Side-chain replacements in a minibinder against 6-carboxy-5,6,7,8-tetrahydropterin synthase

The surface covered by the binder combines an exposed strand edge with a neighbouring patch of aromatic, aliphatic and histidine side chains. It belongs to 6-carboxy-5,6,7,8-tetrahydropterin synthase from Planctomycetota, possibly a single domain of that enzyme. The 63-residue binder lays its first helix across the patch and pairs its first strand with the edge. All structures and binding outcomes here are computed predictions, not measurements, and only experiment could confirm them.

Target sequence: MIIQKQYKFYAAHRNEQLKDKCRNLHGHRYGLVCHFEVERTGALSTLFGDFDAKIEPYLKEHYDHGMLINRTDPLYETLQDHERRTGERFRFKVFDAPTTVENLAFTLFSEITEMGFRLAQLEVRETDSSVITYTREDWIADNRDASRLTGGKKSAVTE

Starting binder sequence: GNDDDDDDDDEFLEAMAKIASMIAQALLANGMPPFVFEFDDPDDGDRIYFYATPDGWRIIRRR

The two are predicted to dock like this:
């Protein structure tokens, strides 16, 4: 049986692959539709609460009102220096890859799976017209060959 | 009604303004050059530019 749950968060990111000059930061309302595989063993309203109790606080703490940023983006070091000098805290979600929608989907799929939930697919909406559907088969393939996430370059992962 | 749409749009604009303000403060405090933060207004699709300079910040809307 499939249960759908919808979530959202607001975040900024930039496309660091564009050379340049630009300080083009983009803000989005990211929409998520999780398709969970569940066994029918009790009231579905209890299962809905279980998903929300883990996923909503996690998105609030790590994603919402923050910045999705590649660790190698020079802007990341600049903002960290500001935090250290002032004591203010910026919410960063740090990636070891470009902050593309497909890399976001891979990361979220992995994190939700680690919470103990079985995803069949995850839809990620970046704009009204731009939605990806990321399946468990995509996730298995990306775990097997991480170069699919970096545009054809194979990454060496030690963990 | 239209109040669900209005609430989501207000929430989005408030979040974008908060994020842009935090980034602007960090960059200006460190003597960084002006930056542009951009997003589309969910109500009408106008492109909104948050533009931070040493003198302060501005919002520019283009149709």
């Amino acid at each position: 049986m499939i249960i759908q749950k919808q979530y959202k968060f607001y975040a900024a990111h930039r496309n660091e692959q564009l050379k340049d000059k630009c300080r083009n930061l983009h803000g989005h309302r990211y929409g998520l539709v999780c398709h969970f595989e569940v066994e029918r063993t009790g009231a579905l309203s209890t299962l809905f609460g279980d998903f929300d109790a883990k996923i909503e606080p996690y998105l609030k703490e790590h994603y919402d009102h923050g910045m999705l940023i590649n660790r190698t983006d020079p802007l990341y070091e600049t903002l960290q220096d500001h935090e250290r000098r002032t004591g203010e805290r910026f919410r960063f979600k740090v990636f070891d890859a470009p902050t593309t929608v497909e890399n976001l989907a891979f990361t979220l799929f992995s994190e939700i799976t680690e919470m103990g939930f079985r995803l069949a697919q995850l839809e990620v909406r970046e704009t009204d017209s731009s939605v990806i559907t990321y399946t468990r088969e995509d996730w298995i393939a990306d775990n097997r060959d991480a170069s699919r996430l970096t545009g054809g370059k194979k990454s060496a992962v030690t963990e | 009604g239209n109040d669900d749409d209005d609430d989501d749009d207000d929430e989005f604009l408030e979040a974008m303004a908060k994020i842009a303000s935090m980034i602007a403060q960090a960059l200006l405090a460190n003597g960084m050059p002006p930056f542009v933060f951009e997003f589309d207004d969910p109500d009408d699709g106008d492109r909104i530019y948050f533009y931070a300079t040493p003198d302060g910040w501005r919002i520019i809307r283009r149709r």

Every replacement is made in the binder. Each mutant is built from, and compared with, the template, meaning the best design up to that point.

The first mutant, M22P, replaces a helix methionine that rests on target F90. It ranks better and becomes the template. Proline keeps the F90 contact and binder L27 reaches target L75, although the salt bridge from binder D8 to target K8 and some packing elsewhere disappear. A compact ring may suit this spot, but the contacts do not clearly explain the gain.

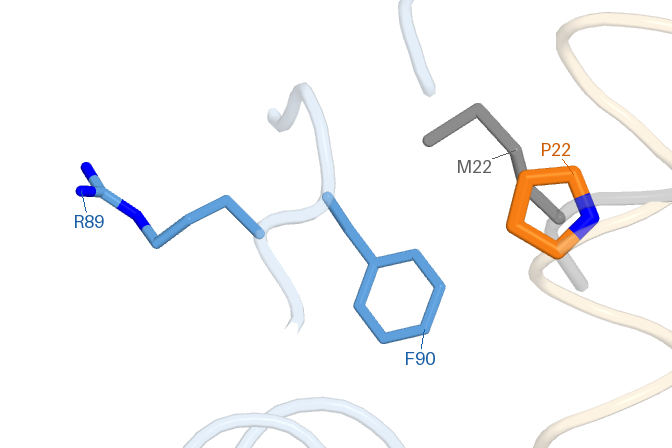
M22P beside target R89 and F90, with the old side chain gray, the new one orange and target residues blue. Only one of the repeated predictions is pictured each time, with dashes for its possible hydrogen bonds; the text counts only contacts that most of the models share.

E38P alters a strand residue that lies against target H26 and forms backbone hydrogen bonds with target L25 and G27. Computed binding goes down, and no reliable pose emerges. Proline has no amide hydrogen to donate, so it probably disrupts the strand pairing.

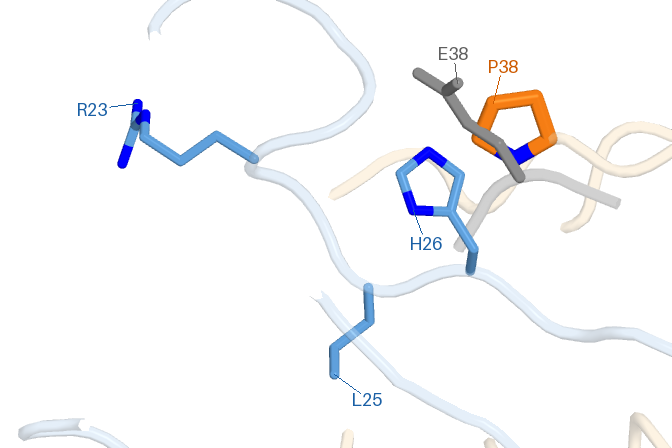
E38P with target R23, L25 and H26.

M32L changes a loop methionine that has no persistent target contact in the template. The ranking is essentially unchanged, and the template stays. Leucine only grazes target T78, suggesting a peripheral position.

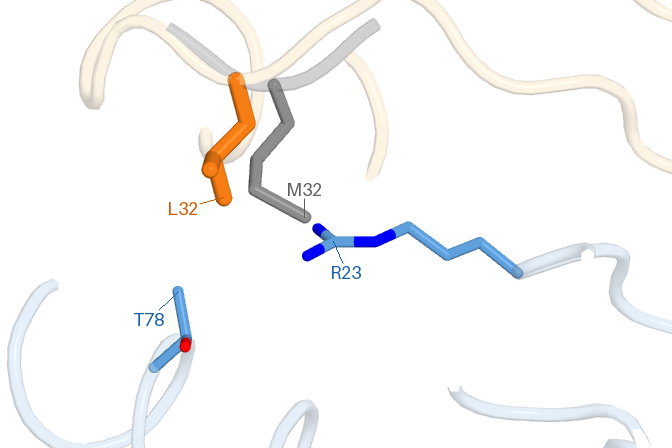
M32L with target R23 and T78.

In M16R+I19L+F39H+D44Y, the original M16 touches target Y10 and G27, I19 touches target Y10, A11 and H65, F39 covers target G27, and D44 has no regular partner. The mutant is predicted to bind far more weakly and cannot be placed with confidence. Polar groups at 16 and 39 may be costly in close nonpolar packing, though no replacement is isolated.

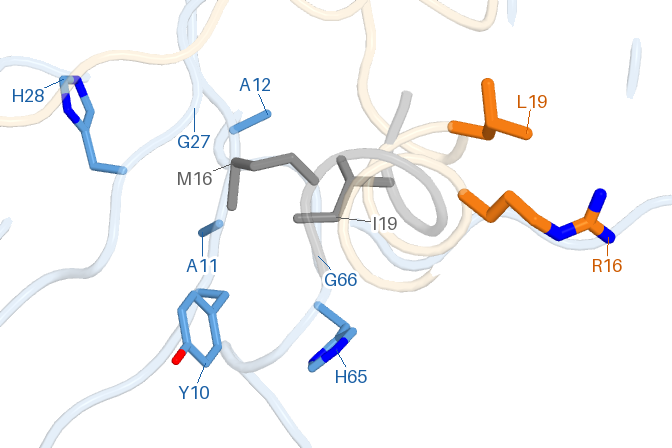
I19L and M16R, laid onto the earlier pose, near target Y10, A11, G27 and H65.

F12M+K18M+Q25R+F35L involves F12 on target Y10 and R29, K18 on target H65, Q25 without a lasting contact, and F35 on target L25. Predicted affinity is higher, and all four replacements enter the template. M12 lies against target Y10 and H28, M18 retains target H65, and R25 forms a salt bridge with target E88. L35 nestles among target C22, R23, L25 and L75. The broader loop packing and the charge pair could both help, but their shares cannot be separated.

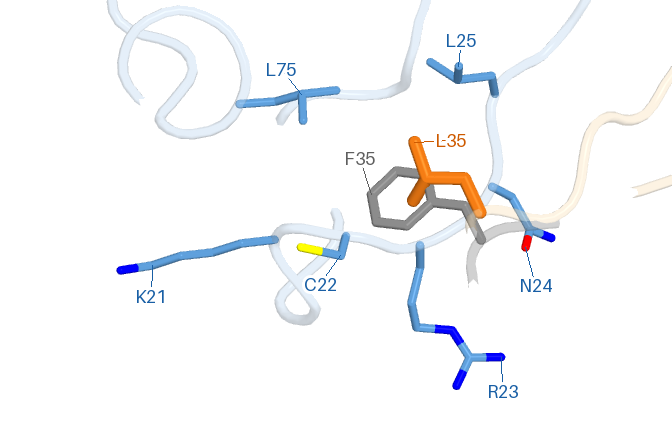
F35L among target C22, R23, L25 and L75.

E11S+I19M+F39L replaces a glutamate that pairs with target K8 and touches target Y10, the isoleucine on target A11 and H65, and the phenylalanine over target G27. It ranks far worse, with no dependable pose. Positions 19 and 39 remain hydrophobic, so shape may matter there, although losing the salt bridge could also contribute.

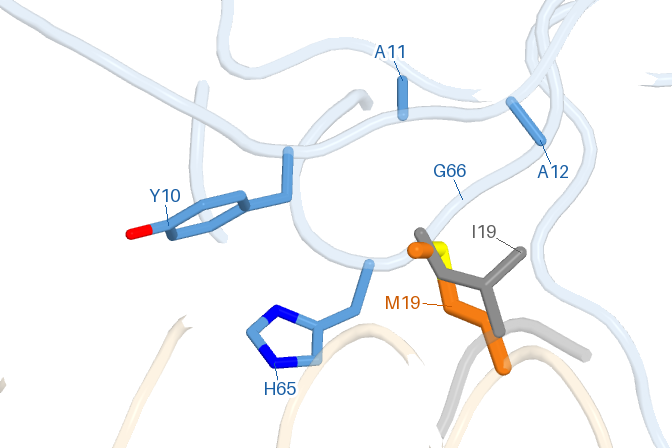
I19M near target Y10, A11 and H65.

M12F+P22K+A26L+E38Q acts on both helix and strand. In the template, M12 meets target Y10 and H28, P22 meets target F90, A26 faces target H82 and F90, and E38 bonds to target N24 as well as the strand edge. Computed binding falls sharply. Yet the contacts largely survive: F12 adds target R29, K22 stays on F90, L26 adds target L79, and Q38 gains a hydrogen bond to target H26. They leave the loss unexplained, though crowding at 26 or a charge beside F90 is plausible.

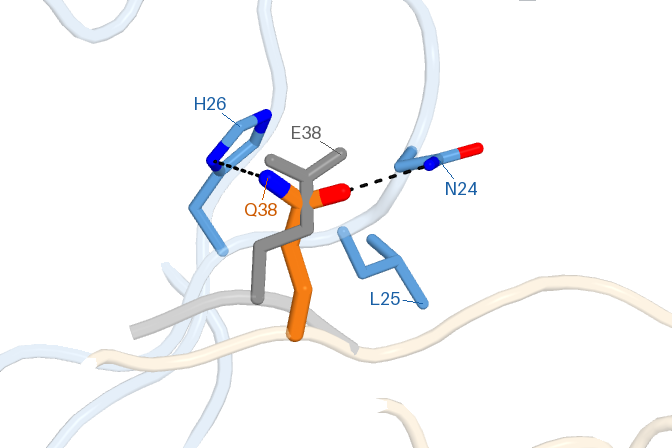
E38Q with target N24, L25 and H26.

E11V+A26F+P34W changes the glutamate on target K8 and Y10, the alanine facing target H82 and F90, and a loop proline with no stable contact. Predicted affinity is much lower, and the pose is uncertain. A phenyl ring may not fit where a methyl group sat, but either accompanying replacement could share responsibility.

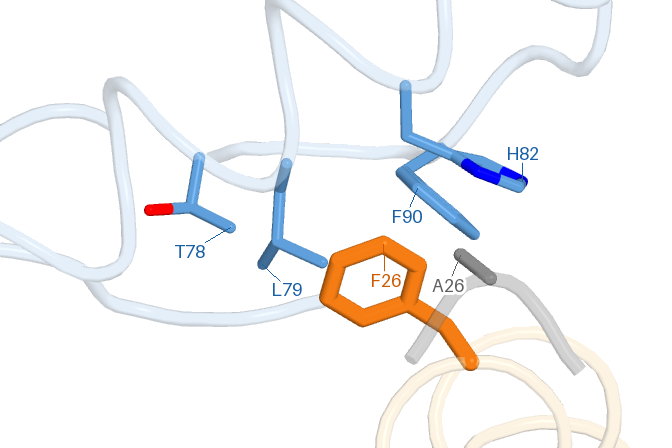
A26F near target T78, L79, H82 and F90.

A17K+P42V+D44T lies at the margins: A17 and D44 make no sustained contact, and P42 just brushes target D128. The mutant is predicted to bind more tightly and is adopted as the template. Its contacts at these positions are effectively the same and offer no explanation. A less negative charge on this acidic binder, or altered loop geometry, might be involved.

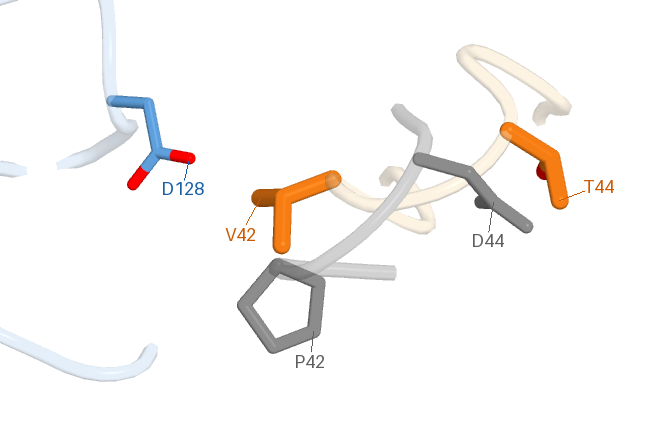
P42V and D44T near target D128.

In A15V+A26E+F37R, the original A15 sits on target Y10 and H65, A26 on target H82 and F90, and F37 on target A12 and L25. The ranking drops steeply, and no trustworthy pose is found. Placing charges at two nonpolar contacts is a likely cause, since burying them means stripping away water.

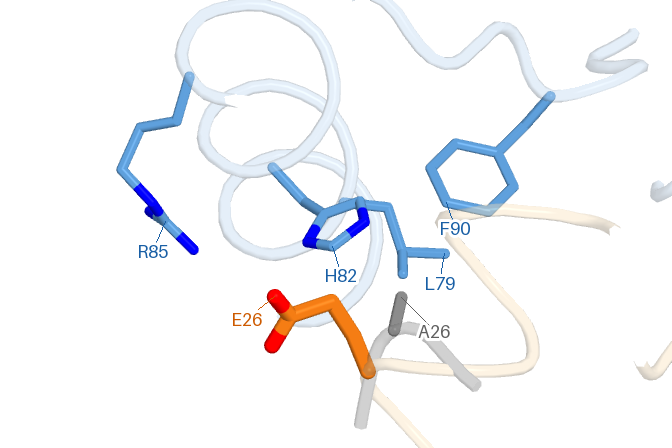
A26E, laid onto the earlier pose, near target L79, H82, R85 and F90.

E38P is now made in the current template, where the glutamate touches target N24 and H26, hydrogen-bonds to N24, and pairs with the backbone of target L25 and G27. Computed binding goes down markedly. The binder shifts, leaving proline only a glancing contact with G27. Binder M12 and A15 leave target Y10, while binder E14 reaches target Y10 and H65 and binder M18 reaches target A11. This single replacement suggests that strand pairing also holds the helix in position.

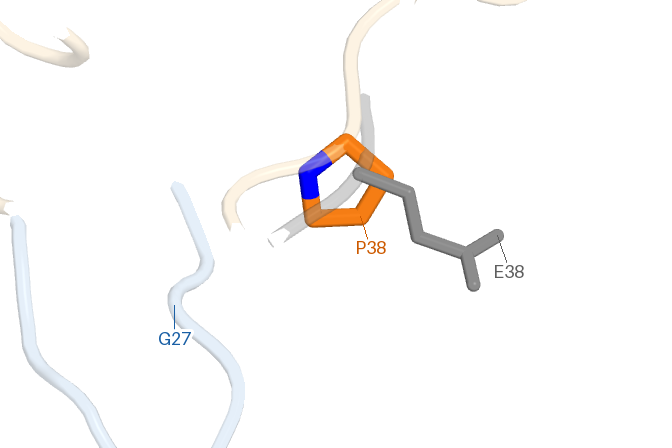
E38P near target G27, with the old binder laid onto the new pose.

M12H+A26L+F37Y replaces the residues on target Y10 and H28, target H82 and F90, and target A12 and L25, respectively. It ranks far below the template. In a displaced pose, H12 keeps only Y10, L26 meets target L79 and H82, and Y37 scarcely reaches target G27. Binder N30 loses its hydrogen bonds to target H82 and R85. Extra bulk at 26 or the hydroxyl at 37 may push the binder out of place.

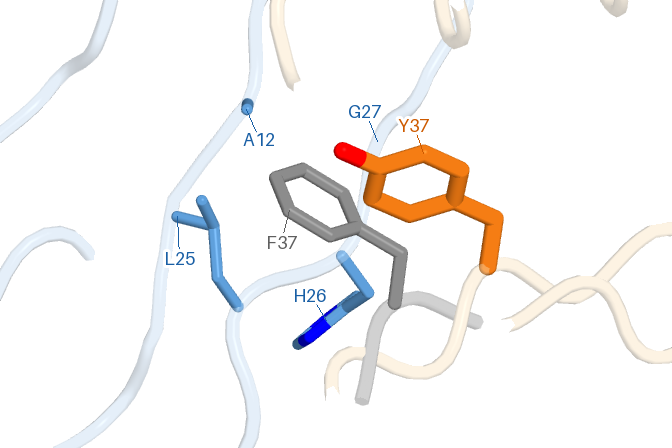
F37Y with target A12, L25, H26 and G27.

E11N+A15V+I23M concerns the helix face, where E11 hydrogen-bonds to target Y10, A15 touches target Y10 and H65, and I23 touches target L79 and F90. Predicted affinity is about the same, so the template is retained. N11 loses contact, V15 keeps both partners, M23 extends to target M67, and binder N30 loses its bond to target H82. Gains and losses may cancel. The tolerance of valine here points toward A26E or F37R as the earlier problem.

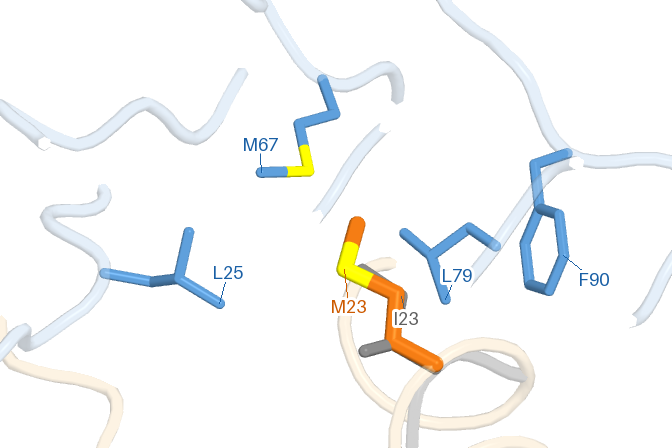
I23M with target L25, M67, L79 and F90.

I19S+P22V+E38S exchanges the isoleucine on target A11 and H65, the proline on target F90, and the glutamate along target N24 to G27. Much weaker binding is predicted, without a credible pose. Serine can still pair through its backbone, so lost side-chain contacts at 19 or 38 seem a likelier cause.

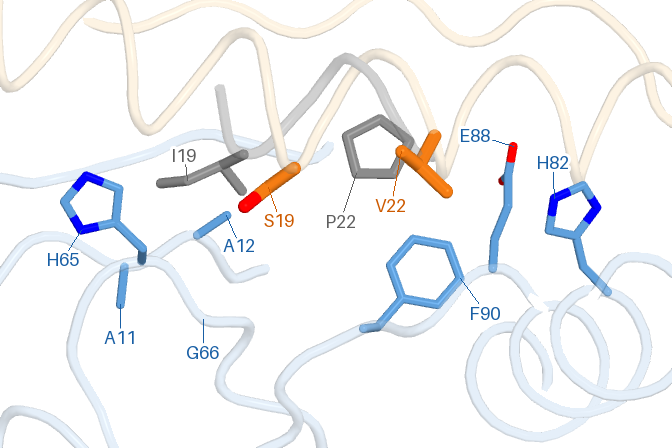
I19S and P22V near target A11, H65 and F90.

P22L+A26L+V36E alters two helix residues on target F90, with A26 also on target H82, and a valine that touches target N24 and bonds to the backbone of target L25. It ranks far worse and yields no settled pose. Leucines one turn apart may overfill the space beside F90, although the new charge at 36 could also matter.

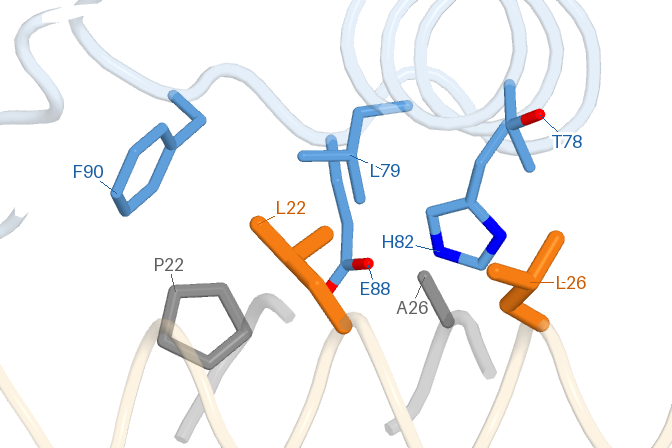
A26L and P22L near target L79, H82 and F90.

G1N+M32L+I48V changes G1 and I48, neither in steady contact with the target, and M32, which now rests on target T78. Computed binding goes up, and the mutant becomes the template. N1 and V48 gain no partners, and L32 merely skims T78, so the contacts do not account for the improvement. M32L alone was neutral in an earlier template, hinting at an indirect effect of the other replacements.

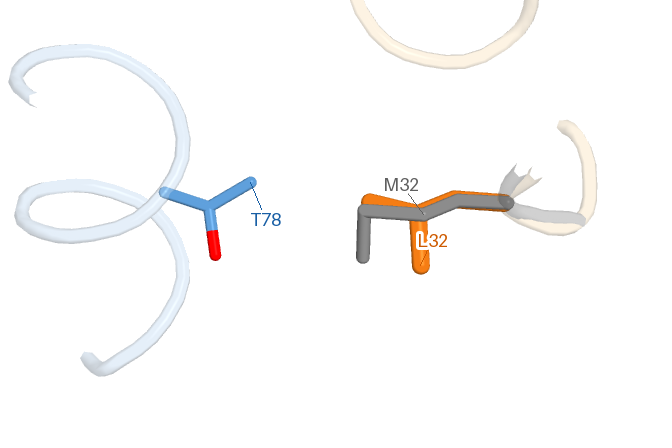
M32L beside target T78.

This last template is the best design overall, ranking far above the start with a confidently predicted interface. Its sequence is: NNDDDDDDDDEMLEAMKMIASPIARALLANGLPPLVFEFDDVDTGDRVYFYATPDGWRIIRRR

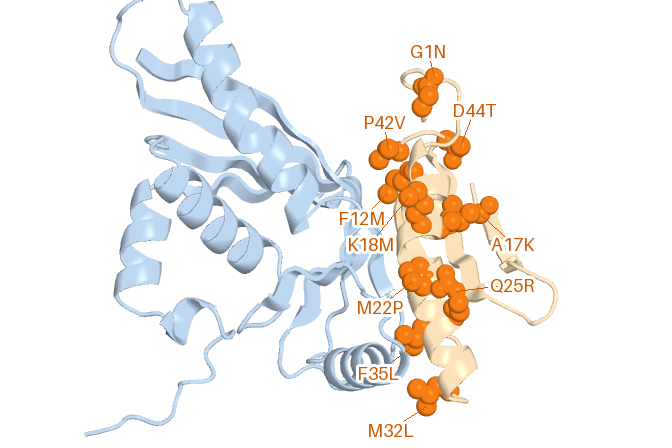
The final complex, with the target pale blue, the binder pale orange and side chains that differ from the start as orange spheres.

The predictions favor a binder whose backbone at 36 and 38 pairs with target L25 and G27, with glutamate at 38 reaching target N24 and H26. Nonpolar side chains carry most of the remaining interface: M12, A15 and M16 around target Y10, M18 and I19 on target H65, L35 and F37 on target L25, and F39 over target G27. Near target F90, the predictions favor compact P22 and A26 alongside a hydrophobic residue at 23, with N30 hydrogen-bonding to target H82 and R85. Positions 11, 15, 23 and 32 appear to allow some variation.

The clearest thing to avoid is proline at 38. Enlarging A26, replacing I19, and substituting either phenylalanine at 37 or 39 also consistently accompany much weaker predicted binding, although those warnings rest on mutants with several replacements.